A minibinder against a Lon N-terminal domain-containing protein

The starting design is a 75-residue minibinder that lays four β-strands against a largely β-stranded surface of its target, a Lon N-terminal domain-containing protein from a Synergistaceae bacterium. Every structure and binding outcome described here is computed, with nothing measured by experiment.

Target sequence, possibly a single domain of the protein: MQNDFRGMLAPIFELKEGPFLLVPVFVVPVEIFSRGMMTRTSYSFHAAIVDAVNGQVTLLPQKSVVVLETELPGGKRLEPRVPRERAVDLAEEAARLVGKGKWTGALRYNSVMVDQERVRSTWRVWKIEGECLVDSATGRRENLGSLVAALLGEAGNPPDSSEP

Starting binder sequence: MDLDNLKVFVPKDGRYVYIEVFKDVDENGKPILVVPISRRFKDGSRKAFAIEVEDNEEEREKLKEKLEKLIEEVQ

Computed backbone of the complex, before any changes:
Amino acid sequence: MQNDFRGMLAPIFELKEGPFLLVPVFVVPVEIFSRGMMTRTSYSFHAAIVDAVNGQVTLLPQKSVVVLETELPGGKRLEPRVPRERAVDLAEEAARLVGKGKWTGALRYNSVMVDQERVRSTWRVWKIEGECLVDSATGRRENLGSLVAALLGEAGNPPDSSEP
Amino acid sequence: MDLDNLKVFVPKDGRYVYIEVFKDVDENGKPILVVPISRRFKDGSRKAFAIEVEDNEEEREKLKEKLEKLIEEVQ
């Protein structure tokens, strides 16, 4: 377990009143080169947000991900379970899949580079509103039961209650 | 330097160069190499582009020299 998670993904609204759920995440810088059928080539810069509890990856444009070095609001903090090295691998795997969508010959290949020296360990702050969670960084809403099950369900389900 | 399946990441003091080489064909079916290159400079700025060269012995030798110089400039 690591104690180096600092700051938070920049919220788009004030975090005055809770309750809050604080999820540790890694912010993994990723560069993707793509070459398609129309001889189009492009580079794009992303940040892979790797959930440090369950390893799920969200890929966002790099400029849309800002980490603030600030105090966290009060709330329930989840324990990290995903080591940094694994988060890097998960980020790379997710980035490679971006080029393997349901393209009918439009994308021929991609190249993925992860900037491992610039990985950030930070907090994603969710606001709890009734049965919904609101991601303070994006405003995206999730059902509380569904997100909690995804984040904690593997820990409380049979695989976690049995010996490894 | 072996250009086949080249994938190189050279970090130095916060800078880097990243190079990869793919074998490909152009629109006429002619063999080419596609070379994505990404750099980070001392001031934190980044530059990323790709070059294409014909895949023959003469062009491979020129490419090797260019890539070796690029890597040396980072170090």

The binder's Phe9, Tyr16 and Tyr18 gather around target Met113, while its Val34, Pro36, Ala48 and Ala50 cover an aromatic patch formed by target Phe33 and Tyr43. Polar contacts accompany this packing. Target Glu31 meets binder Tyr16, Ser38 and Arg46, and target Arg35 forms salt bridges with binder Asp24 and Glu52. Binder Lys7 and Arg40 lie near like charges, target Arg96 and Arg118 respectively. Each candidate is made from the current lead, initially this design, and compared with it. All mutations are in the binder.

(1) Mutating arginine 40 to tyrosine gives a poorer predicted binder. Arg40, on the third strand, rests against target Arg118 despite their shared positive charge. Tyrosine removes that charge but brings a rigid ring, and the candidate cannot be placed reliably on the target.

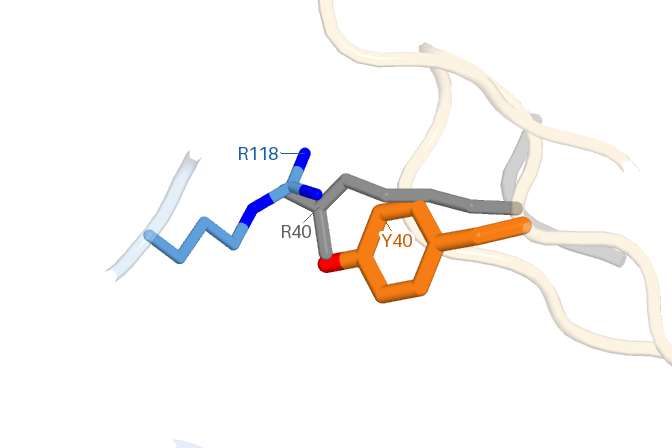
Arginine 40 to tyrosine beside target Arg118, with the old side chain in gray, the new one in orange and the target's residues in blue. Dashes in these pictures mark polar contacts in a single prediction; only those that persist from model to model count as bonds in the text.

(2) With arginine 40 to isoleucine, the modelled interaction gets much weaker. No dependable binding mode emerges. A short, β-branched side chain may be unable to reproduce the contact that the long arginine makes with target Arg118.

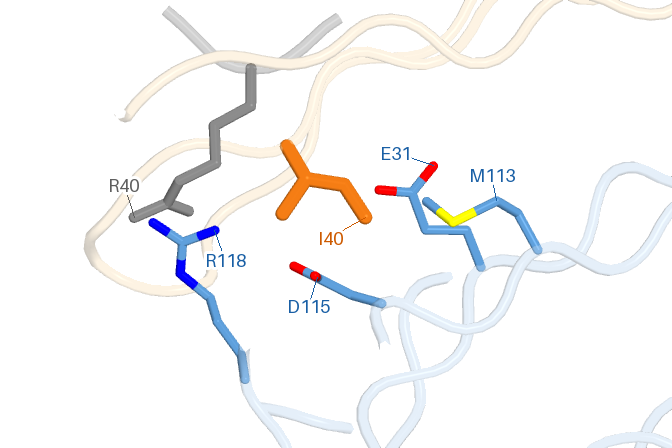
Arginine 40 to isoleucine, superimposed on the earlier pose, with target Glu31, Met113, Asp115 and Arg118.

(3) Glycine 14 to glutamine, combined with glutamate 52 to tryptophan, is predicted to be strongly deleterious. In the current lead, the loop backbone at Gly14 hydrogen-bonds to target Arg118, and Glu52 on the fourth strand pairs with target Arg35. The candidate's placement is uncertain, and either a less flexible loop or the missing carboxylate could be responsible.

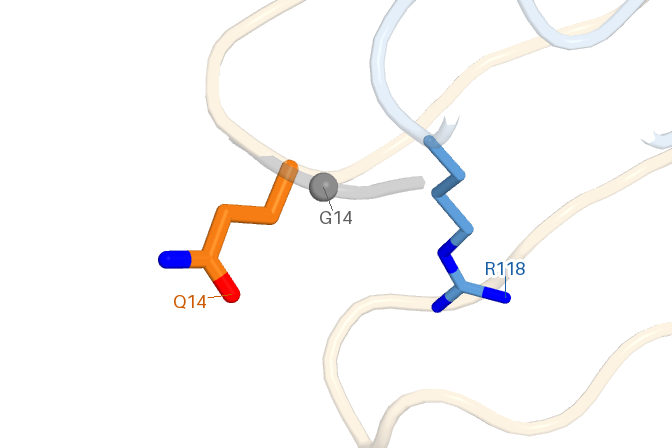
Glycine 14 to glutamine near target Arg118.

(4) The candidate carrying proline 36 to tryptophan underperforms in silico. Pro36, on the third strand, fits against target Phe33 and Tyr43. The much larger indole may crowd this spot, although the modelled complex is too uncertain to show it.

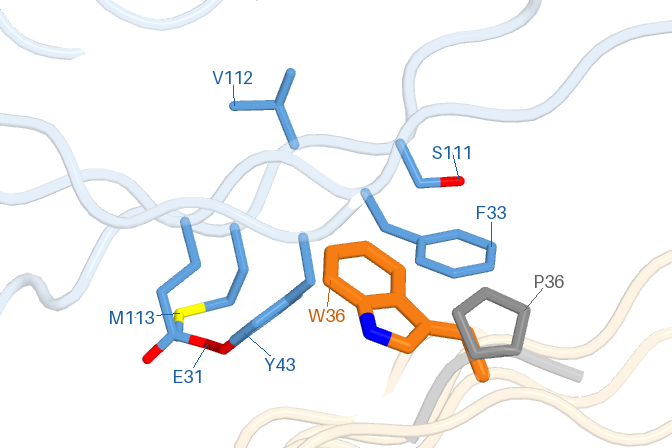
Proline 36 to tryptophan among target Glu31, Phe33, Tyr43 and Met113.

(5) Changing tyrosine 18 to phenylalanine is predicted to be beneficial. This second-strand residue gives up its hydrogen bond to target Ser111 while its ring stays against target Met113. One inference is that the hydroxyl costs more to strip of water than its hydrogen bond repays. The candidate becomes the current lead.

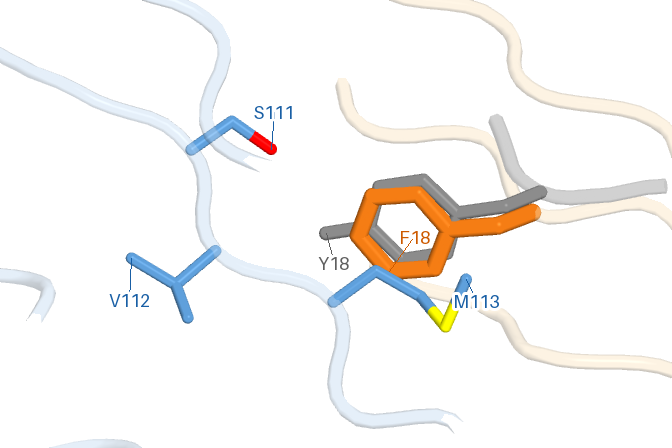
Tyrosine 18 to phenylalanine beside target Ser111, Val112 and Met113.

(6) Phenylalanine 18 to serine together with serine 38 to tyrosine yields a far poorer predicted binder. The first mutation removes the ring lying on target Met113, and the second puts a bulky group on the third strand where a small one hydrogen-bonds to target Glu31. No reliable complex is obtained, and the two effects cannot be separated here.

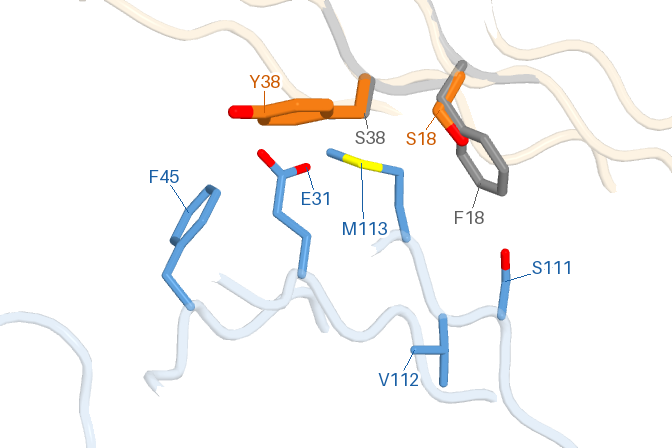
Serine 38 to tyrosine and phenylalanine 18 to serine, overlaid on the earlier pose, with target Glu31, Phe45, Ser111 and Met113.

(7) A candidate with glycine 14 to glutamate and arginine 40 to lysine is predicted to bind more weakly. Both original residues touch target Arg118. Glutamate could in principle attract it, but the loop loses glycine's freedom and lysine retains the like charge. With the binder's position unresolved, the cause remains open.

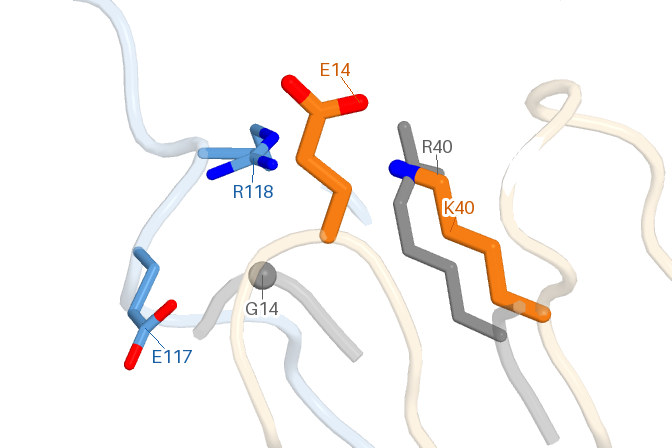
Arginine 40 to lysine and glycine 14 to glutamate near target Glu117 and Arg118.

(8) On mutating arginine 40 to methionine, the modelled interaction gets stronger. Met40 still lies against target Arg118, now without a repelling charge. Since tyrosine and isoleucine are also uncharged, neutrality alone seems insufficient, and methionine's flexible, unbranched, nonpolar chain probably matters too. Met40 joins Phe18 in the current lead.

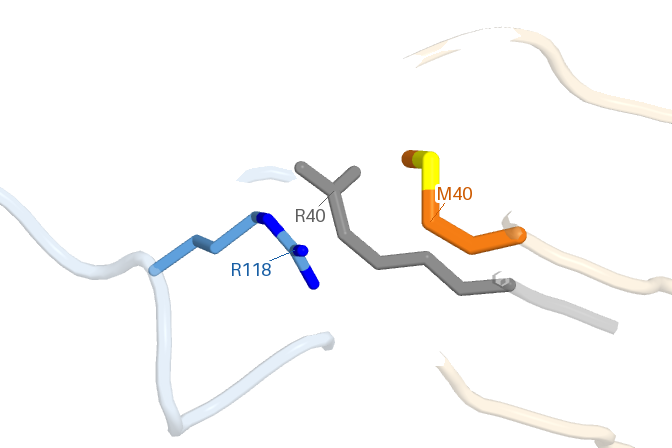
Arginine 40 to methionine next to target Arg118.

(9) Pairing phenylalanine 18 to arginine with glutamate 52 to isoleucine makes the candidate underperform markedly in silico. Arg18 keeps contact with target Met113, hydrogen-bonds to target Ser111 and forms a salt bridge with target Glu31. However, binder Arg46 loses its own bridge to Glu31, suggesting that the arginines compete. Ile52 gives up the bridge to target Arg35 and only grazes target Thr39, so the new polar contacts come alongside the loss of existing ones.

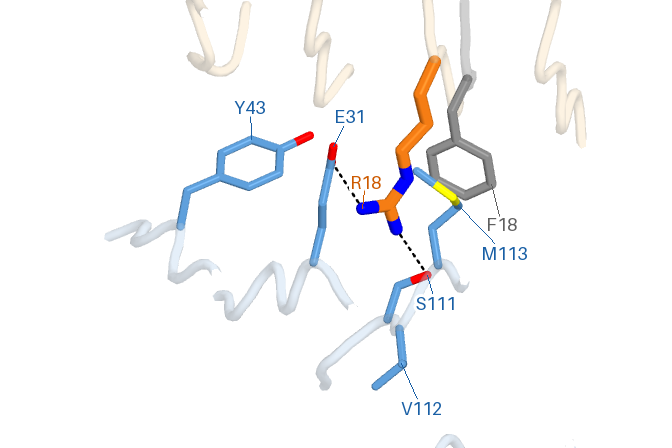
Phenylalanine 18 to arginine among target Glu31, Tyr43, Ser111 and Met113.

(10) Arginine 39 to isoleucine is predicted to be deleterious. Neither side chain at this third-strand position touches the target consistently, so the contacts do not explain the result.

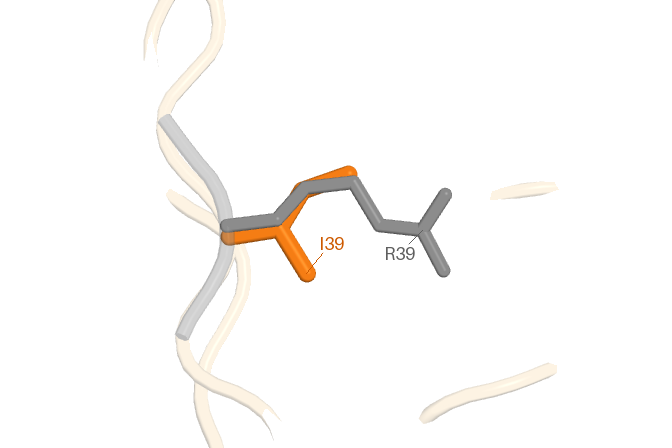
Arginine 39 to isoleucine, with no target residue near enough to be drawn.

(11) After mutation of arginine 46 to glutamate, the binder is predicted to bind far more weakly. From the fourth strand, Arg46 forms a salt bridge with target Glu31, leans on target Phe45 and hydrogen-bonds to target Gln62. The candidate sits differently, with Glu46 hydrogen-bonded to target Thr41 instead. Repulsion from Glu31 plausibly disfavors the original arrangement.

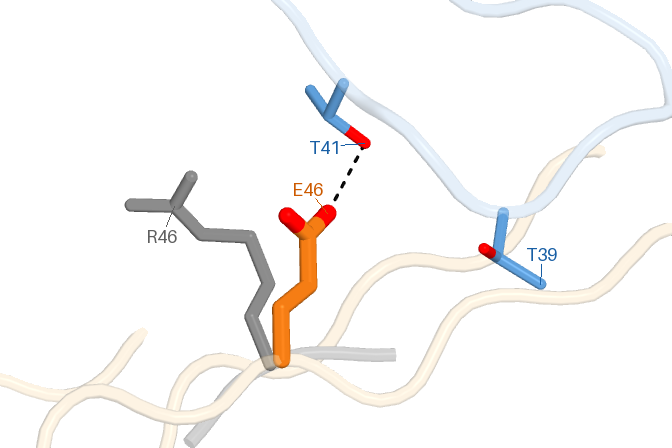
Arginine 46 to glutamate, with the old binder superimposed on the new pose, near target Thr39 and Thr41.

(12) Valine 34 to alanine produces a much poorer predicted binder. Val34, on the third strand, nestles against target Phe33 and Arg35, whereas the alanine candidate has no well-defined position on the target. Valine's two methyl groups may provide necessary packing, and its preference for β-structure may also steady the strand.

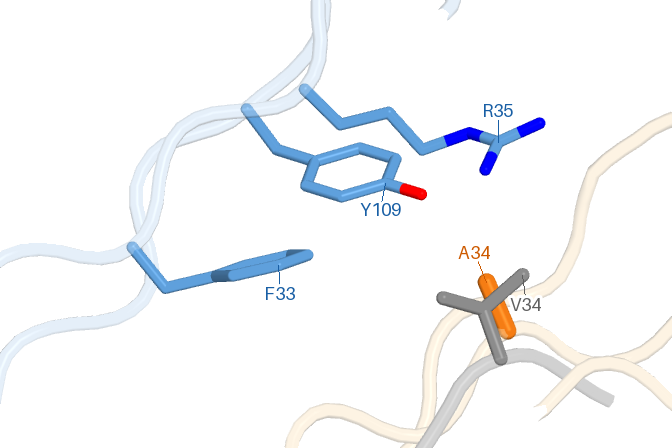
Valine 34 to alanine beside target Phe33, Arg35 and Tyr109.

(13) With glutamate 52 to leucine, the modelled interaction gets far weaker. The salt bridge to target Arg35 disappears, and Leu52 finds no lasting partner. Added packing elsewhere, including binder Phe22 against target Phe33, does not compensate. This single mutation points to the importance of the charge pair, whose loss may also contribute in candidates 3 and 9.

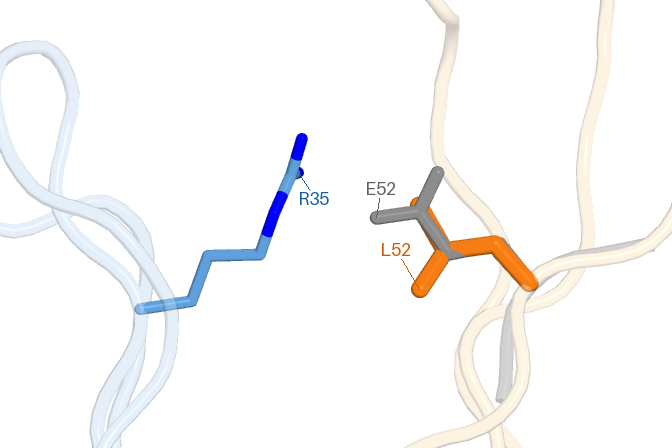
Glutamate 52 to leucine near target Arg35.

(14) The candidate combining phenylalanine 41 to arginine with alanine 50 to tryptophan outperforms the current lead in silico. On the fourth strand, Ala50 reaches only target Phe33, whereas Trp50 spreads over target Phe33, Thr41 and Tyr43. Binder Pro36 also gains contact with Tyr43, although the backbone of binder Ile37 loses its hydrogen bond to that residue. Binder position 41 has no persistent target contact before or after. The broader aromatic packing is a plausible explanation, but neither mutation is tested alone, and both are carried forward.

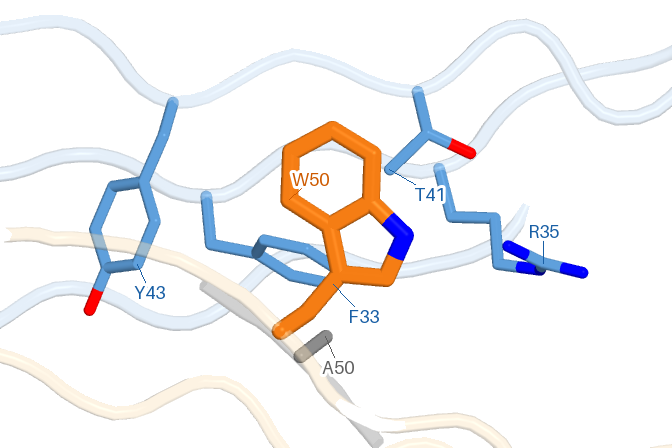
Alanine 50 to tryptophan with target Phe33, Arg35, Thr41 and Tyr43.

(15) Serine 38 to tyrosine, now on its own, is predicted to be highly deleterious. Ser38 hydrogen-bonds to target Glu31, which also engages binder Tyr16 and Arg46. The candidate yields no trustworthy complex, perhaps because this polar cluster has no room for another ring.

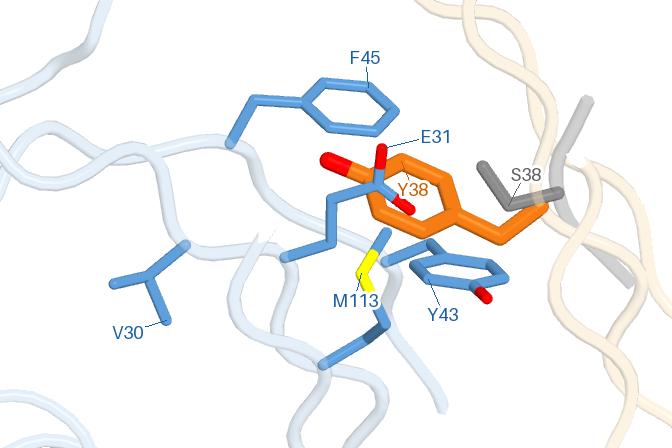
Serine 38 to tyrosine, placed on the earlier pose, with target Glu31, Tyr43, Phe45 and Met113.

(16) Mutating tyrosine 16 to glutamate leaves a far poorer predicted binder. Tyr16, on the second strand, hydrogen-bonds to target Glu31 and lies across target Met113 and Asp115. Glu16 exchanges all of this for a salt bridge with target Arg118, and binder Arg46 loses its hydrogen bond to target Gln62. The new charge pair is apparently no substitute for a residue serving both the nonpolar and polar clusters.

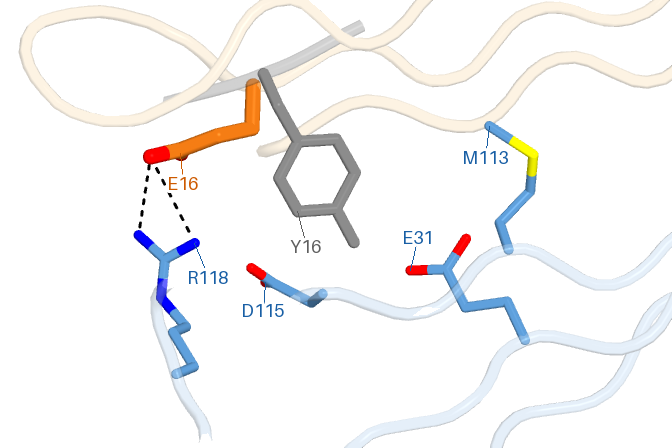
Tyrosine 16 to glutamate among target Glu31, Met113, Asp115 and Arg118.

(17) The arginine 15 to tyrosine candidate underperforms in silico by a wide margin. Arg15, on the second strand, makes no sustained contact with the target, yet the candidate cannot be positioned with confidence. The interface contacts offer no explanation.

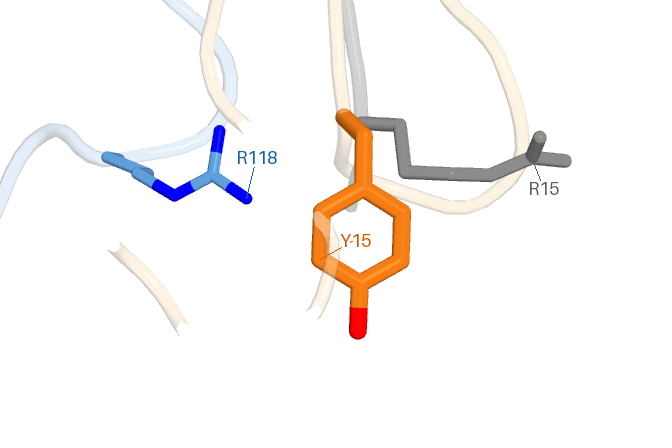
Arginine 15 to tyrosine, shown with target Arg118.

(18) Tryptophan 50 to proline makes the modelled interaction much weaker. The indole covering target Phe33, Thr41 and Tyr43 is removed, and no clear binding mode remains. Because earlier leads accommodate alanine here, size is unlikely to be the whole reason. Proline lacks a backbone amide hydrogen and may disrupt the fourth strand.

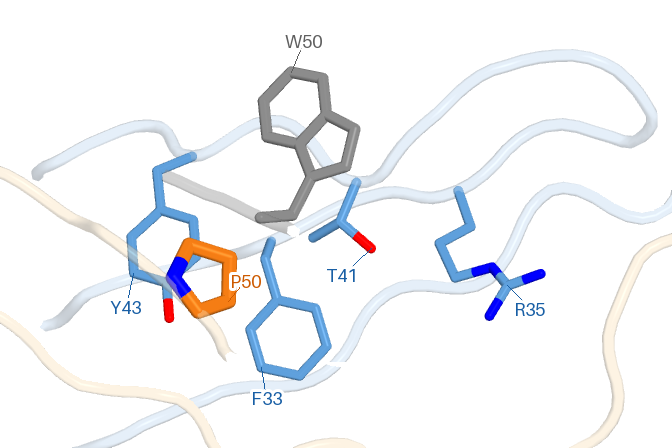
Tryptophan 50 to proline beside target Phe33, Arg35, Thr41 and Tyr43.

(19) With isoleucine 37 to leucine and methionine 40 to glutamine, the candidate is predicted to bind much more weakly. In the current lead, Ile37 only brushes target Tyr43, while Met40 rests on target Arg118. The new complex is too uncertain to interpret. Leucine's lower strand preference, glutamine's polarity or both may contribute.

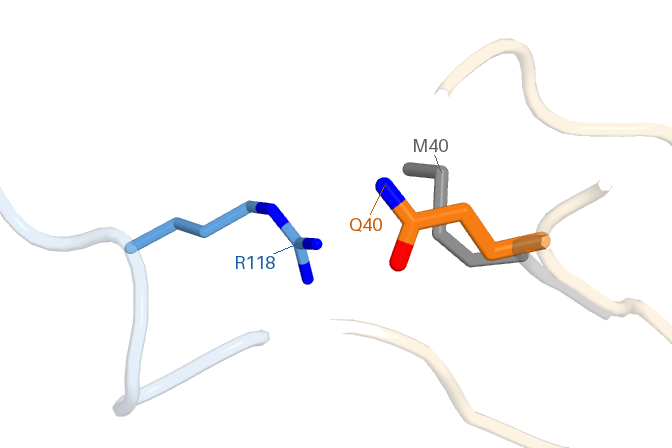
Methionine 40 to glutamine, overlaid on the earlier pose, near target Arg118.

The best design overall is candidate 14, which carries tyrosine 18 to phenylalanine, arginine 40 to methionine, phenylalanine 41 to arginine and alanine 50 to tryptophan. It is a far better predicted binder than the starting design, and its interface is modelled with confidence.

Final binder sequence: MDLDNLKVFVPKDGRYVFIEVFKDVDENGKPILVVPISRMRKDGSRKAFWIEVEDNEEEREKLKEKLEKLIEEVQ

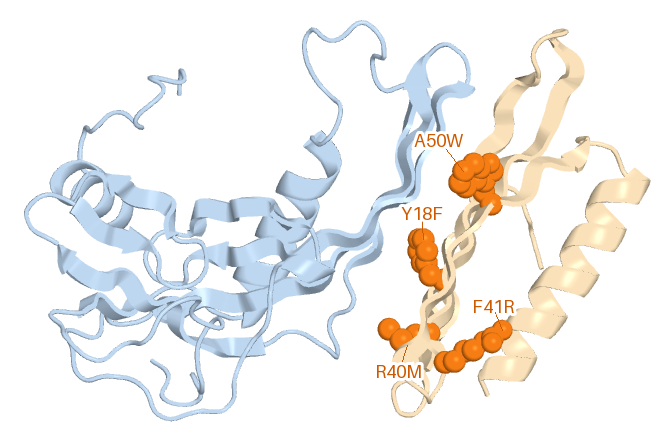
The whole final complex, with the target in pale blue, the binder in pale orange and the side chains that differ from the start as orange spheres.

The predictions favor a binder that covers two nonpolar regions of this target with well-fitted side chains. Around target Met113, they favor aromatic binder residues, with tyrosine at 16 and phenylalanine at 18. Over target Phe33 and Tyr43, they favor valine at binder position 34, compact proline at 36 and tryptophan at 50, the last introduced together with arginine at 41. Beside target Arg118, methionine is the preferred residue among those tried at binder position 40.

The predictions also favor preserving the polar anchors: a small hydrogen-bonding Ser38 and a positive Arg46 on the binder for target Glu31, and a negative Glu52 for target Arg35. Binder Asp24 maintains salt bridges with target Arg35 and Arg108 but is never varied, and binder Gly14 is changed only in double mutants, both poorer in silico. The changes to avoid, on this computed evidence, are removing or reversing the anchoring charges, adding large rings at binder positions 36, 38 or 40, trimming Val34, placing proline at 50 and trading established contacts for a new salt bridge. Binder Arg15 and Arg39 are also best retained, since even residues without a regular target partner can affect predicted binding.